# Reading a minibinder's interface with a Pseudomonas acetyltransferase

The binder, a 77-residue miniprotein, covers a surface of a Pseudomonas acetyltransferase made of strands, helices and loops, where arginines and acidic residues lie among aromatic rings. Nothing here is measured: all structures and outcomes come from computational prediction.

Target sequence: MTTPARWQPADDAEGLPFARALTRRTMTPYYTRYELLWRDEDYDAGWSWRENYLLMGPDGPLGYISLTQDPRALYIREFHLIDTARRQGQGTAALKEAFELAARRGLSAVRLTVFKANPAQRLYERQGFAVVGEDGCFWRMERNVETTVSGDRIGTRTAWRAG

Starting binder: MEGKKYKIKEIIYDEEKKSYIVILEAEDGEIVAVELPEDAWVSGPVMLAPVKDGYALLIYENYSGIKRYKVYKVKLE

Here is the predicted structure of the unmutated complex.
Amino acid sequence: MTTPARWQPADDAEGLPFARALTRRTMTPYYTRYELLWRDEDYDAGWSWRENYLLMGPDGPLGYISLTQDPRALYIREFHLIDTARRQGQGTAALKEAFELAARRGLSAVRLTVFKANPAQRLYERQGFAVVGEDGCFWRMERNVETTVSGDRIGTRTAWRAG
Amino acid sequence: MEGKKYKIKEIIYDEEKKSYIVILEAEDGEIVAVELPEDAWVSGPVMLAPVKDGYALLIYENYSGIKRYKVYKVKLE
Repeated sequence: MTTPARWQPADDAEGLPFARALTRRTMTPYYTRYELLWRDEDYDAGWSWRENYLLMGPDGPLGYISLTQDPRALYIREFHLIDTARRQGQGTAALKEAFELAARRGLSAVRLTVFKANPAQRLYERQGFAVVGEDGCFWRMERNVETTVSGDRIGTRTAWRAG
Repeated sequence: MEGKKYKIKEIIYDEEKKSYIVILEAEDGEIVAVELPEDAWVSGPVMLAPVKDGYALLIYENYSGIKRYKVYKVKLE
């Protein structure tokens, strides 16, 4: 039994290079399949607007997760594990932590985008995600979460502010 | 036609209208607001480009190093 990775805020000095390299390596087969081009500047532009966390094991980072949110949902923008961390429950554990985080923030859903060819779709379906739309070569997937916060005190509006 | 880049400053969901109001800030400090349907998945950065009878809002879709945009026709407040 492996211990779930600890979420550690990722910095730009060491976290970004690790996450960029892991993501490029992991996603290259899909780029080749769909005739897409990887660009570091496009990756880095996304990174700067996200909540980025290293998924830390006892001997170093096992992966990372990047999040955004709006007033209703938590979005998993990137989620990747190193090869040796796969097959050991770390993906499931990180997803469960994301569900708990969404609930603590009063969000009612977790959302993600996945390549249609990516077998990770089956993992997401087993974790309660359903396809709710598509965008070219991608599925849009969503899992509802039970919110434990009913603290929307501002009439018909809820807000998220970049901070 | 060229677009202007903005970061997302605030996202407001209005349950009565079933829509988002998204507050955008440009590097030069300009603040604008746009309305989006409730099925929009909003993420920054974004661009606004003038088009006939309004603006095109290009929302950067996040997938790993890919420059992709979802486009909405919007009006500024």

Each variant makes replacements in the template, the best binder so far, and is compared with it. Target residues are always marked as such; all others are the binder's.

## 1. I12L

Problem: I12, in the first strand, rests against target R157. Before I12L goes on the order sheet, is it predicted to hurt binding?

Solution: Yes, predicted binding suffers, and the template stays. Leucine only grazes target P71, while K9, I11 and Y13 lose their backbone hydrogen bonds to the target. Strand pairing may depend on a β-branched side chain here.

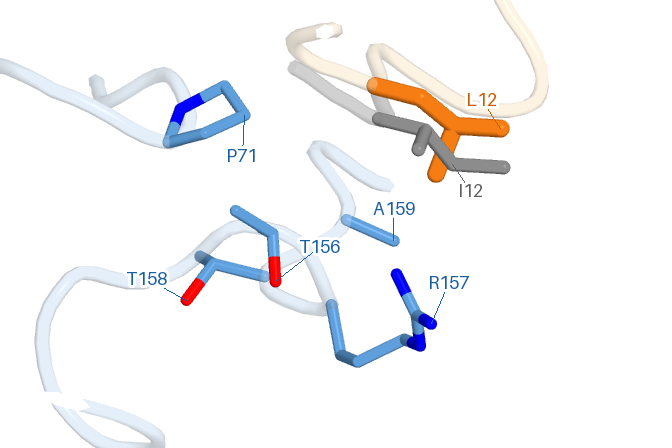
I12L near target P71 and R157, with the old side chain gray, the new one orange and target residues blue. The close-ups each come from a single predicted structure, whose polar contacts are dashed; a bond that most other predictions lack is treated as absent in the text.

## 2. I12V

Problem: What does I12V, at the same contact with target R157, do to the predicted strength of the complex?

Solution: Nothing notable, so I12 remains. Valine keeps the contact and, like isoleucine, branches at the β-carbon, a shape that suits strands.

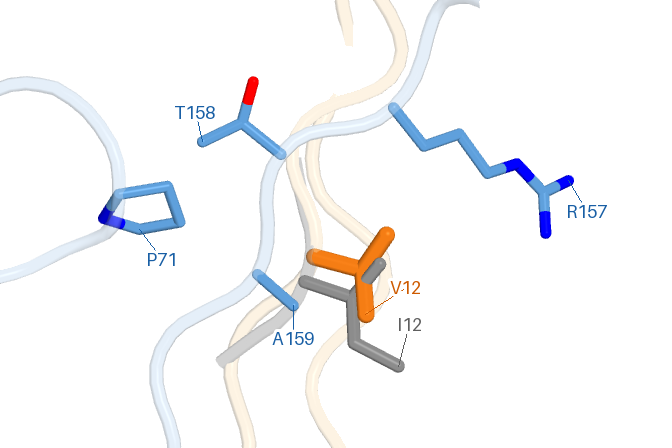
I12V beside target R157 and T158.

## 3. I11V+D14S+I66E

Problem: In the first strand, I11 touches target D70, P71 and W160, and D14 forms a salt bridge with target R157. I66, in the sixth, meets target Y31 and L36. In which direction does I11V+D14S+I66E push predicted binding?

Solution: Sharply downward; the template stays. The binder shifts, V11 retains only target P71, and S14 and E66 find no stable partners. Lost hydrophobic contact and charge pairing may both contribute.

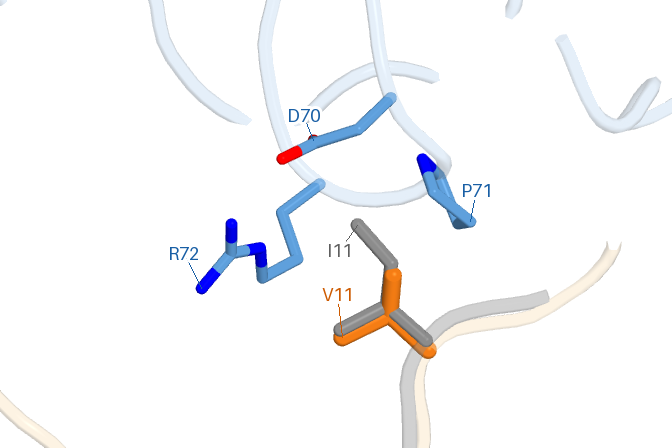
I11V near target D70, P71 and R72, with the old binder laid onto the new pose.

## 4. S43D+R68Y

Problem: Loop residue S43 brushes target T68 and R77. R68, in the sixth strand, pairs with target D135 and touches target F138. Is S43D+R68Y expected to hurt binding?

Solution: No, it is predicted to help, and this becomes the template. D43 forms a salt bridge with target R77, while Y68 lies against target D135. The new charge pair plausibly helps, though neither replacement is tested alone.

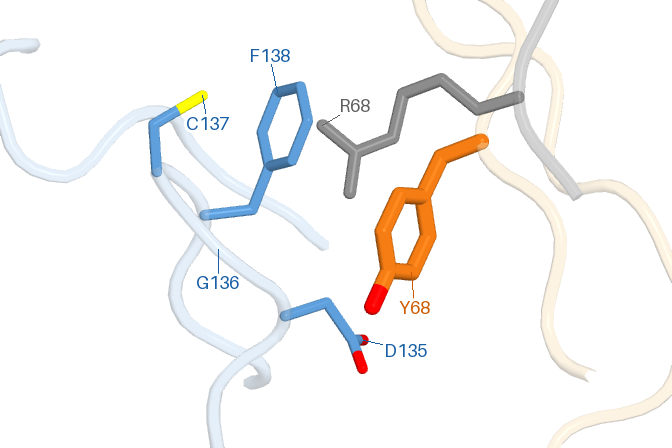
R68Y beside target D135 and F138.

## 5. I8V

Problem: I8, in the first strand, lightly touches target W160 and A162. What does I8V do to the complex's modelled strength?

Solution: Very little, and the template stays. Valine makes the same faint contacts, suggesting a peripheral position.

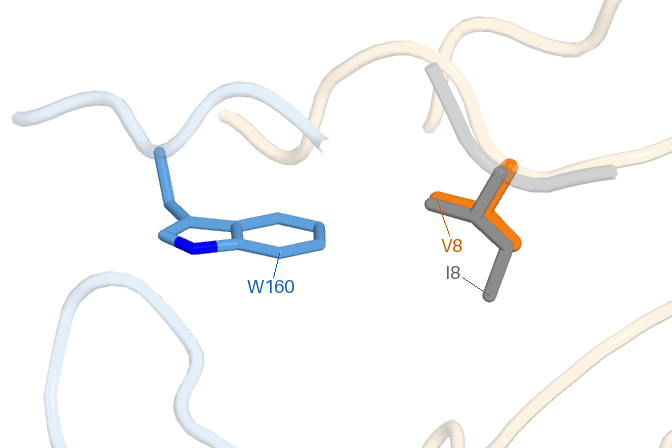
I8V near target W160.

## 6. Y13F+S64I

Problem: First-strand Y13 touches target P71 and R72 and pairs with the backbone of target T158. Loop residue S64 touches target M27 and hydrogen-bonds to target Y31 and E78. Which way does Y13F+S64I push predicted binding?

Solution: Far downward; the template stays. F13 keeps only target R72. I64 meets target Y31, W38 and Y43 but loses the bonds to target E78. Bulk may suit this loop poorly, although F13 could also be responsible.

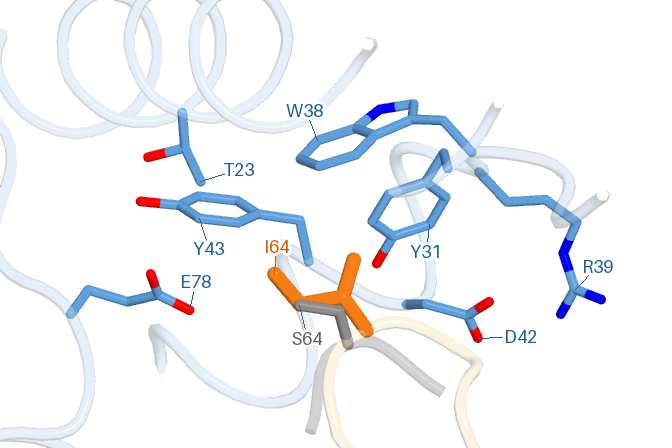
S64I among target Y31, W38, Y43 and E78, with the old binder laid onto the new pose.

## 7. E61H

Problem: E61, in the fifth strand, pairs with target R77 but sits close to the like charge of target D135. Before ordering E61H, should we expect it to hurt binding?

Solution: No, predicted binding improves, and H61 joins the template. Histidine only skims target R77 and R140, while Y63 gains contact with target E78 and T113. Relief from repulsion may outweigh the lost salt bridge.

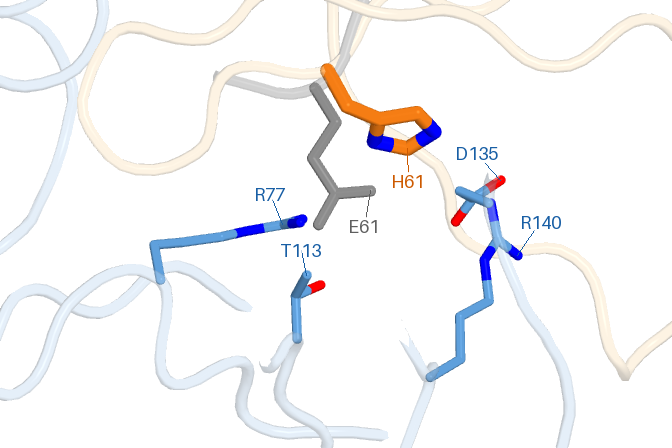
E61H among target R77, D135 and R140.

## 8. D43V+G65K

Problem: D43 pairs with target R77, and loop residue G65 lies lightly against target Y31, D42, Y43 and E78. What does D43V+G65K do to the complex's predicted strength?

Solution: It weakens it greatly; the template stays. The binder moves, V43 touches target Y75 and R77 without a salt bridge, and K65 has no lasting contact. Losing the acid, crowding the glycine's position, or both could explain this.

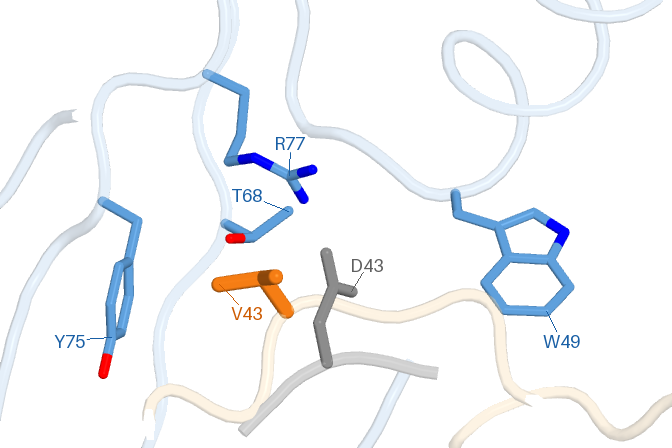
D43V near target Y75 and R77.

## 9. W41D

Problem: Loop residue W41 nestles against target Y75, R111, L112, R140 and M141. In which direction does W41D push computed binding?

Solution: Steeply downward, so W41 stays. Aspartate pairs with target R77, but the ring's contacts vanish and the binder repositions. A salt bridge apparently cannot replace this broad packing surface.

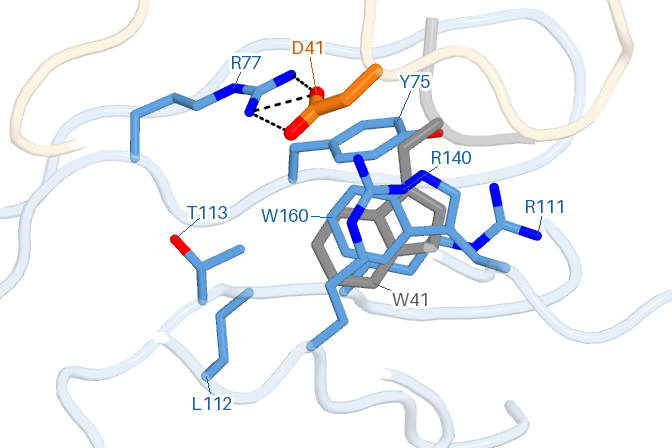
W41D among target Y75, R77, R111, L112 and R140.

## 10. I8L+H61E

Problem: I8 grazes target A162, and H61 grazes target R77 and R140. Is I8L+H61E predicted to hurt binding?

Solution: Yes, predicted binding suffers; the template stays. L8 remains peripheral, and E61 restores the salt bridge to target R77. Since this reverses variant 7, glutamate is the likelier cause.

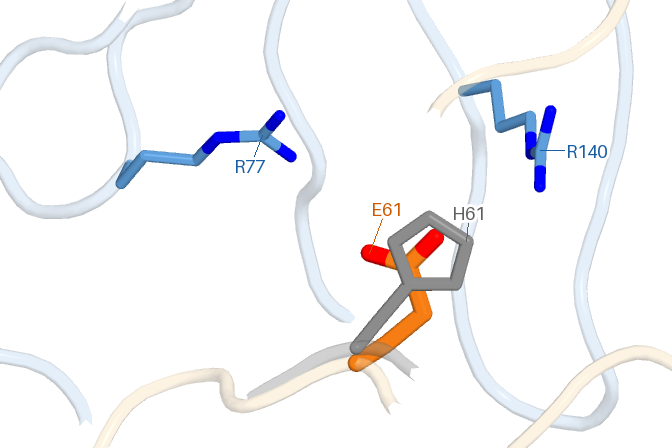
H61E near target R77 and R140.

## 11. E15R

Problem: Loop residue E15 touches target T156 and hydrogen-bonds with it through the backbone. What does E15R do to the complex's expected strength?

Solution: Nothing notable, and E15 remains. Arginine gives up those contacts and just brushes target S108, so this end of the pairing seems forgiving.

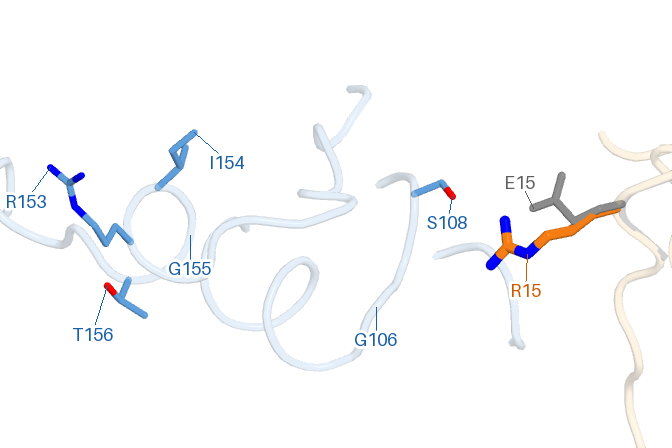
E15R near target S108 and T156.

## 12. K9V+Y20Q

Problem: K9, in the first strand, pairs with the backbone of target A162. Y20, in the second, hydrogen-bonds to target D70 and lies against it and target R72. Where does K9V+Y20Q push predicted binding?

Solution: Downward; the template stays. Neither new residue holds a steady contact, and E10 and E15 also lose contacts. The missing ring and frayed strand pairing may share the cost.

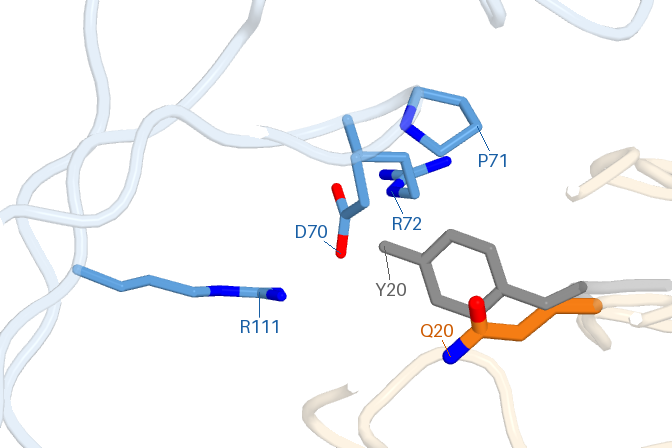
Y20Q near target D70 and R72.

## 13. E38D

Problem: The backbone of loop residue E38 hydrogen-bonds to target R72. Before E38D is ordered, is it expected to hurt binding?

Solution: No, it is essentially neutral in the prediction, and E38 remains. D38 keeps that bond and adds one to target R111. Backbone contacts probably make side-chain length unimportant here.

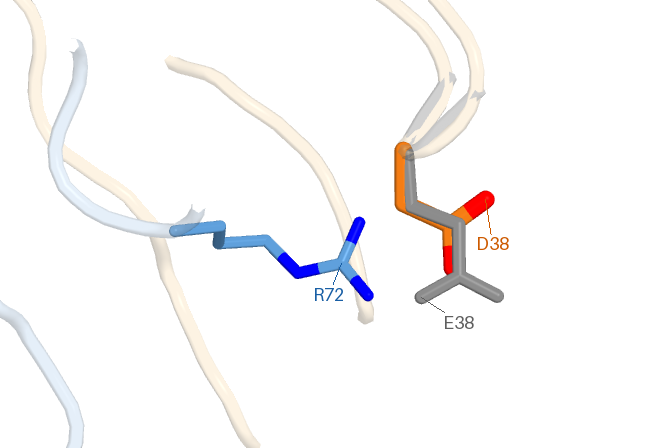
E38D beside target R72.

## 14. Y13L+D39E+Y63L

Problem: Y13 contacts target P71, R72 and T158, and loop residue D39 brushes target R140. Fifth-strand Y63 spreads over target E78, T113, V114, F115 and F138. What does Y13L+D39E+Y63L do to the complex's predicted strength?

Solution: It weakens it; the template stays. L13 keeps only target P71, and L63 merely skims target E78. The lost aromatic packing probably outweighs a new backbone bond from E39 to target R140.

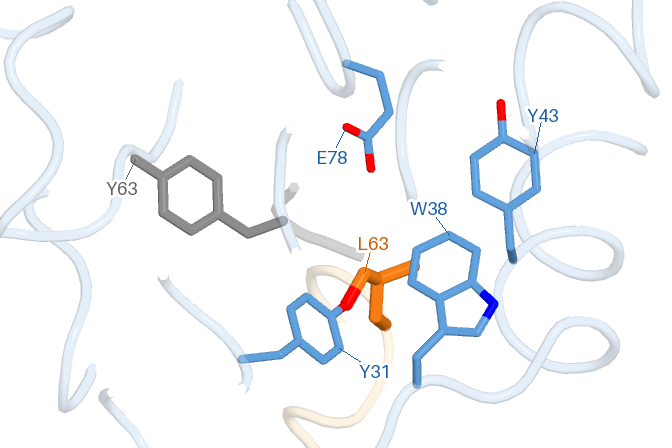
Y63L near target Y31 and E78, with the old binder laid onto the new pose.

## 15. Y20D

Problem: Y20 lies against target D70 and R72, hydrogen-bonding to the former. In which direction does Y20D push modelled binding?

Solution: Downward, so Y20 stays. Aspartate pairs with target R157 instead, and Y13 leaves target P71 and R72. The tyrosine may support its neighbour as well as making contacts of its own.

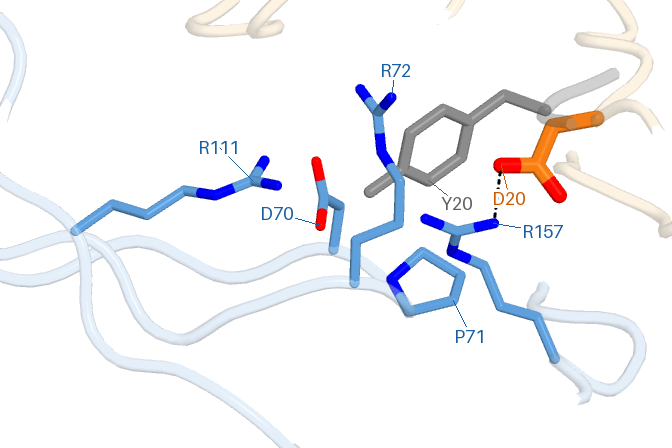
Y20D among target D70, R72 and R157.

## 16. I8V+N62F+S64G

Problem: I8 grazes target A162. Fifth-strand N62 hydrogen-bonds to target D42 and R50, and S64 contacts target M27, Y31 and E78. Is I8V+N62F+S64G predicted to hurt binding?

Solution: No, predicted binding improves, making this the template. F62 settles against target A45, G46 and W49, keeping its backbone bond to target R50. G64 retains backbone bonds to target Y31 and E78, and D43 gains a salt bridge to target R50. I8V alone was neutral earlier, so the new ring, the glycine or both probably account for the gain.

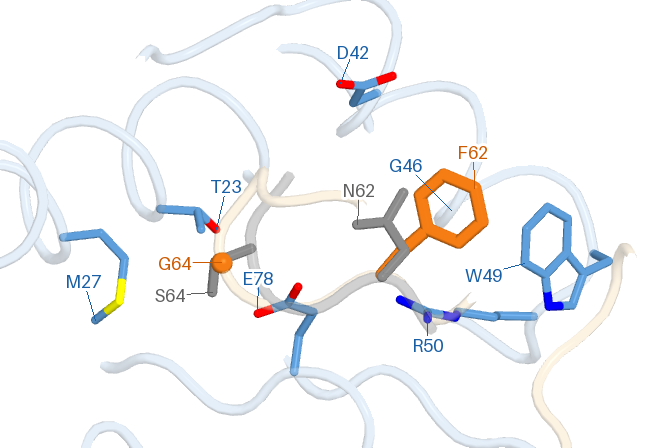
S64G and N62F near target G46, W49, R50 and E78.

## 17. I11V+W41N

Problem: I11 touches target D70, P71 and W160, and W41 meets target Y75, R111, L112 and R140. What does I11V+W41N do to the complex's computed strength?

Solution: It weakens it; the template stays. V11 keeps only target P71, and backbone pairing loosens along the first strand. N41 touches target Y75 and hydrogen-bonds to target R77 but covers less surface. Either smaller side chain could contribute.

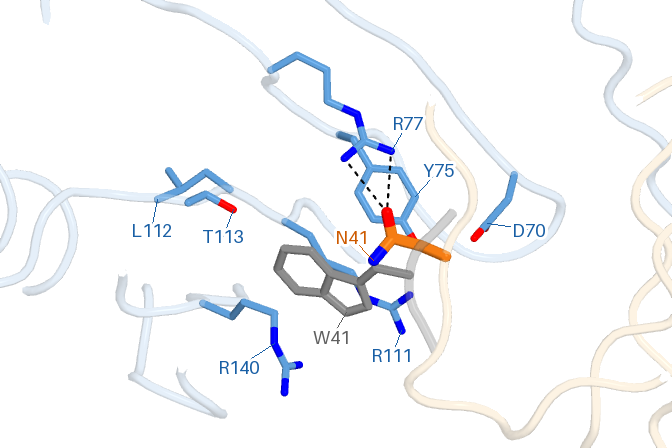
W41N among target Y75, R77, R111 and R140.

## What the target wants

The best design is variant 16, carrying I8V+S43D+E61H+N62F+S64G+R68Y. Its interface is confidently modelled, and its predicted binding is far better than the starting binder's.

Final binder: MEGKKYKVKEIIYDEEKKSYIVILEAEDGEIVAVELPEDAWVDGPVMLAPVKDGYALLIYHFYGGIKYYKVYKVKLE

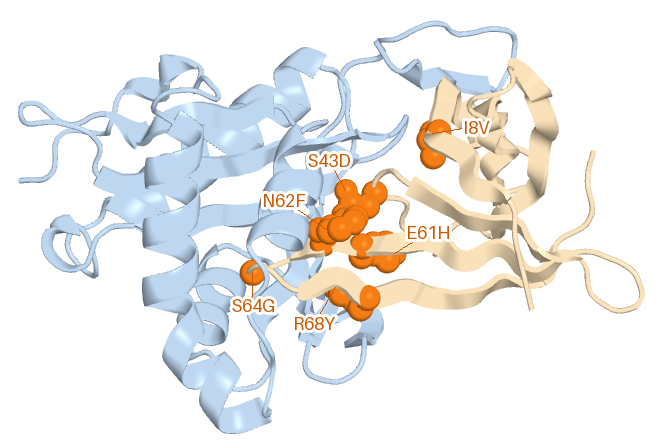
The final complex, with the target pale blue, the binder pale orange and side chains that differ from the start as orange spheres.

The predictions favor a first strand paired with target T158, W160 and A162, with isoleucine or valine at binder position 12 rather than leucine. They favor large aromatics: W41 against target Y75, R111, L112 and R140, and Y20 against target D70 and R72. Aspartate at either position fares worse despite making a salt bridge. At position 61, near target D135, histidine is preferred to glutamate.

Evidence from combined replacements is less certain. It favors keeping I11 and Y13 beside target P71, Y63 over target F115 and F138, and hydrophobic I66 against target Y31 and L36. It also supports F62 against target W49, Y68 by target D135, and acids at positions 14 and 43 facing target arginines. Positions 64 and 65 appear best kept small, with their backbones bonded to target Y31. Positions 8, 15 and 38 tolerate the single replacements tried, without predicted benefit.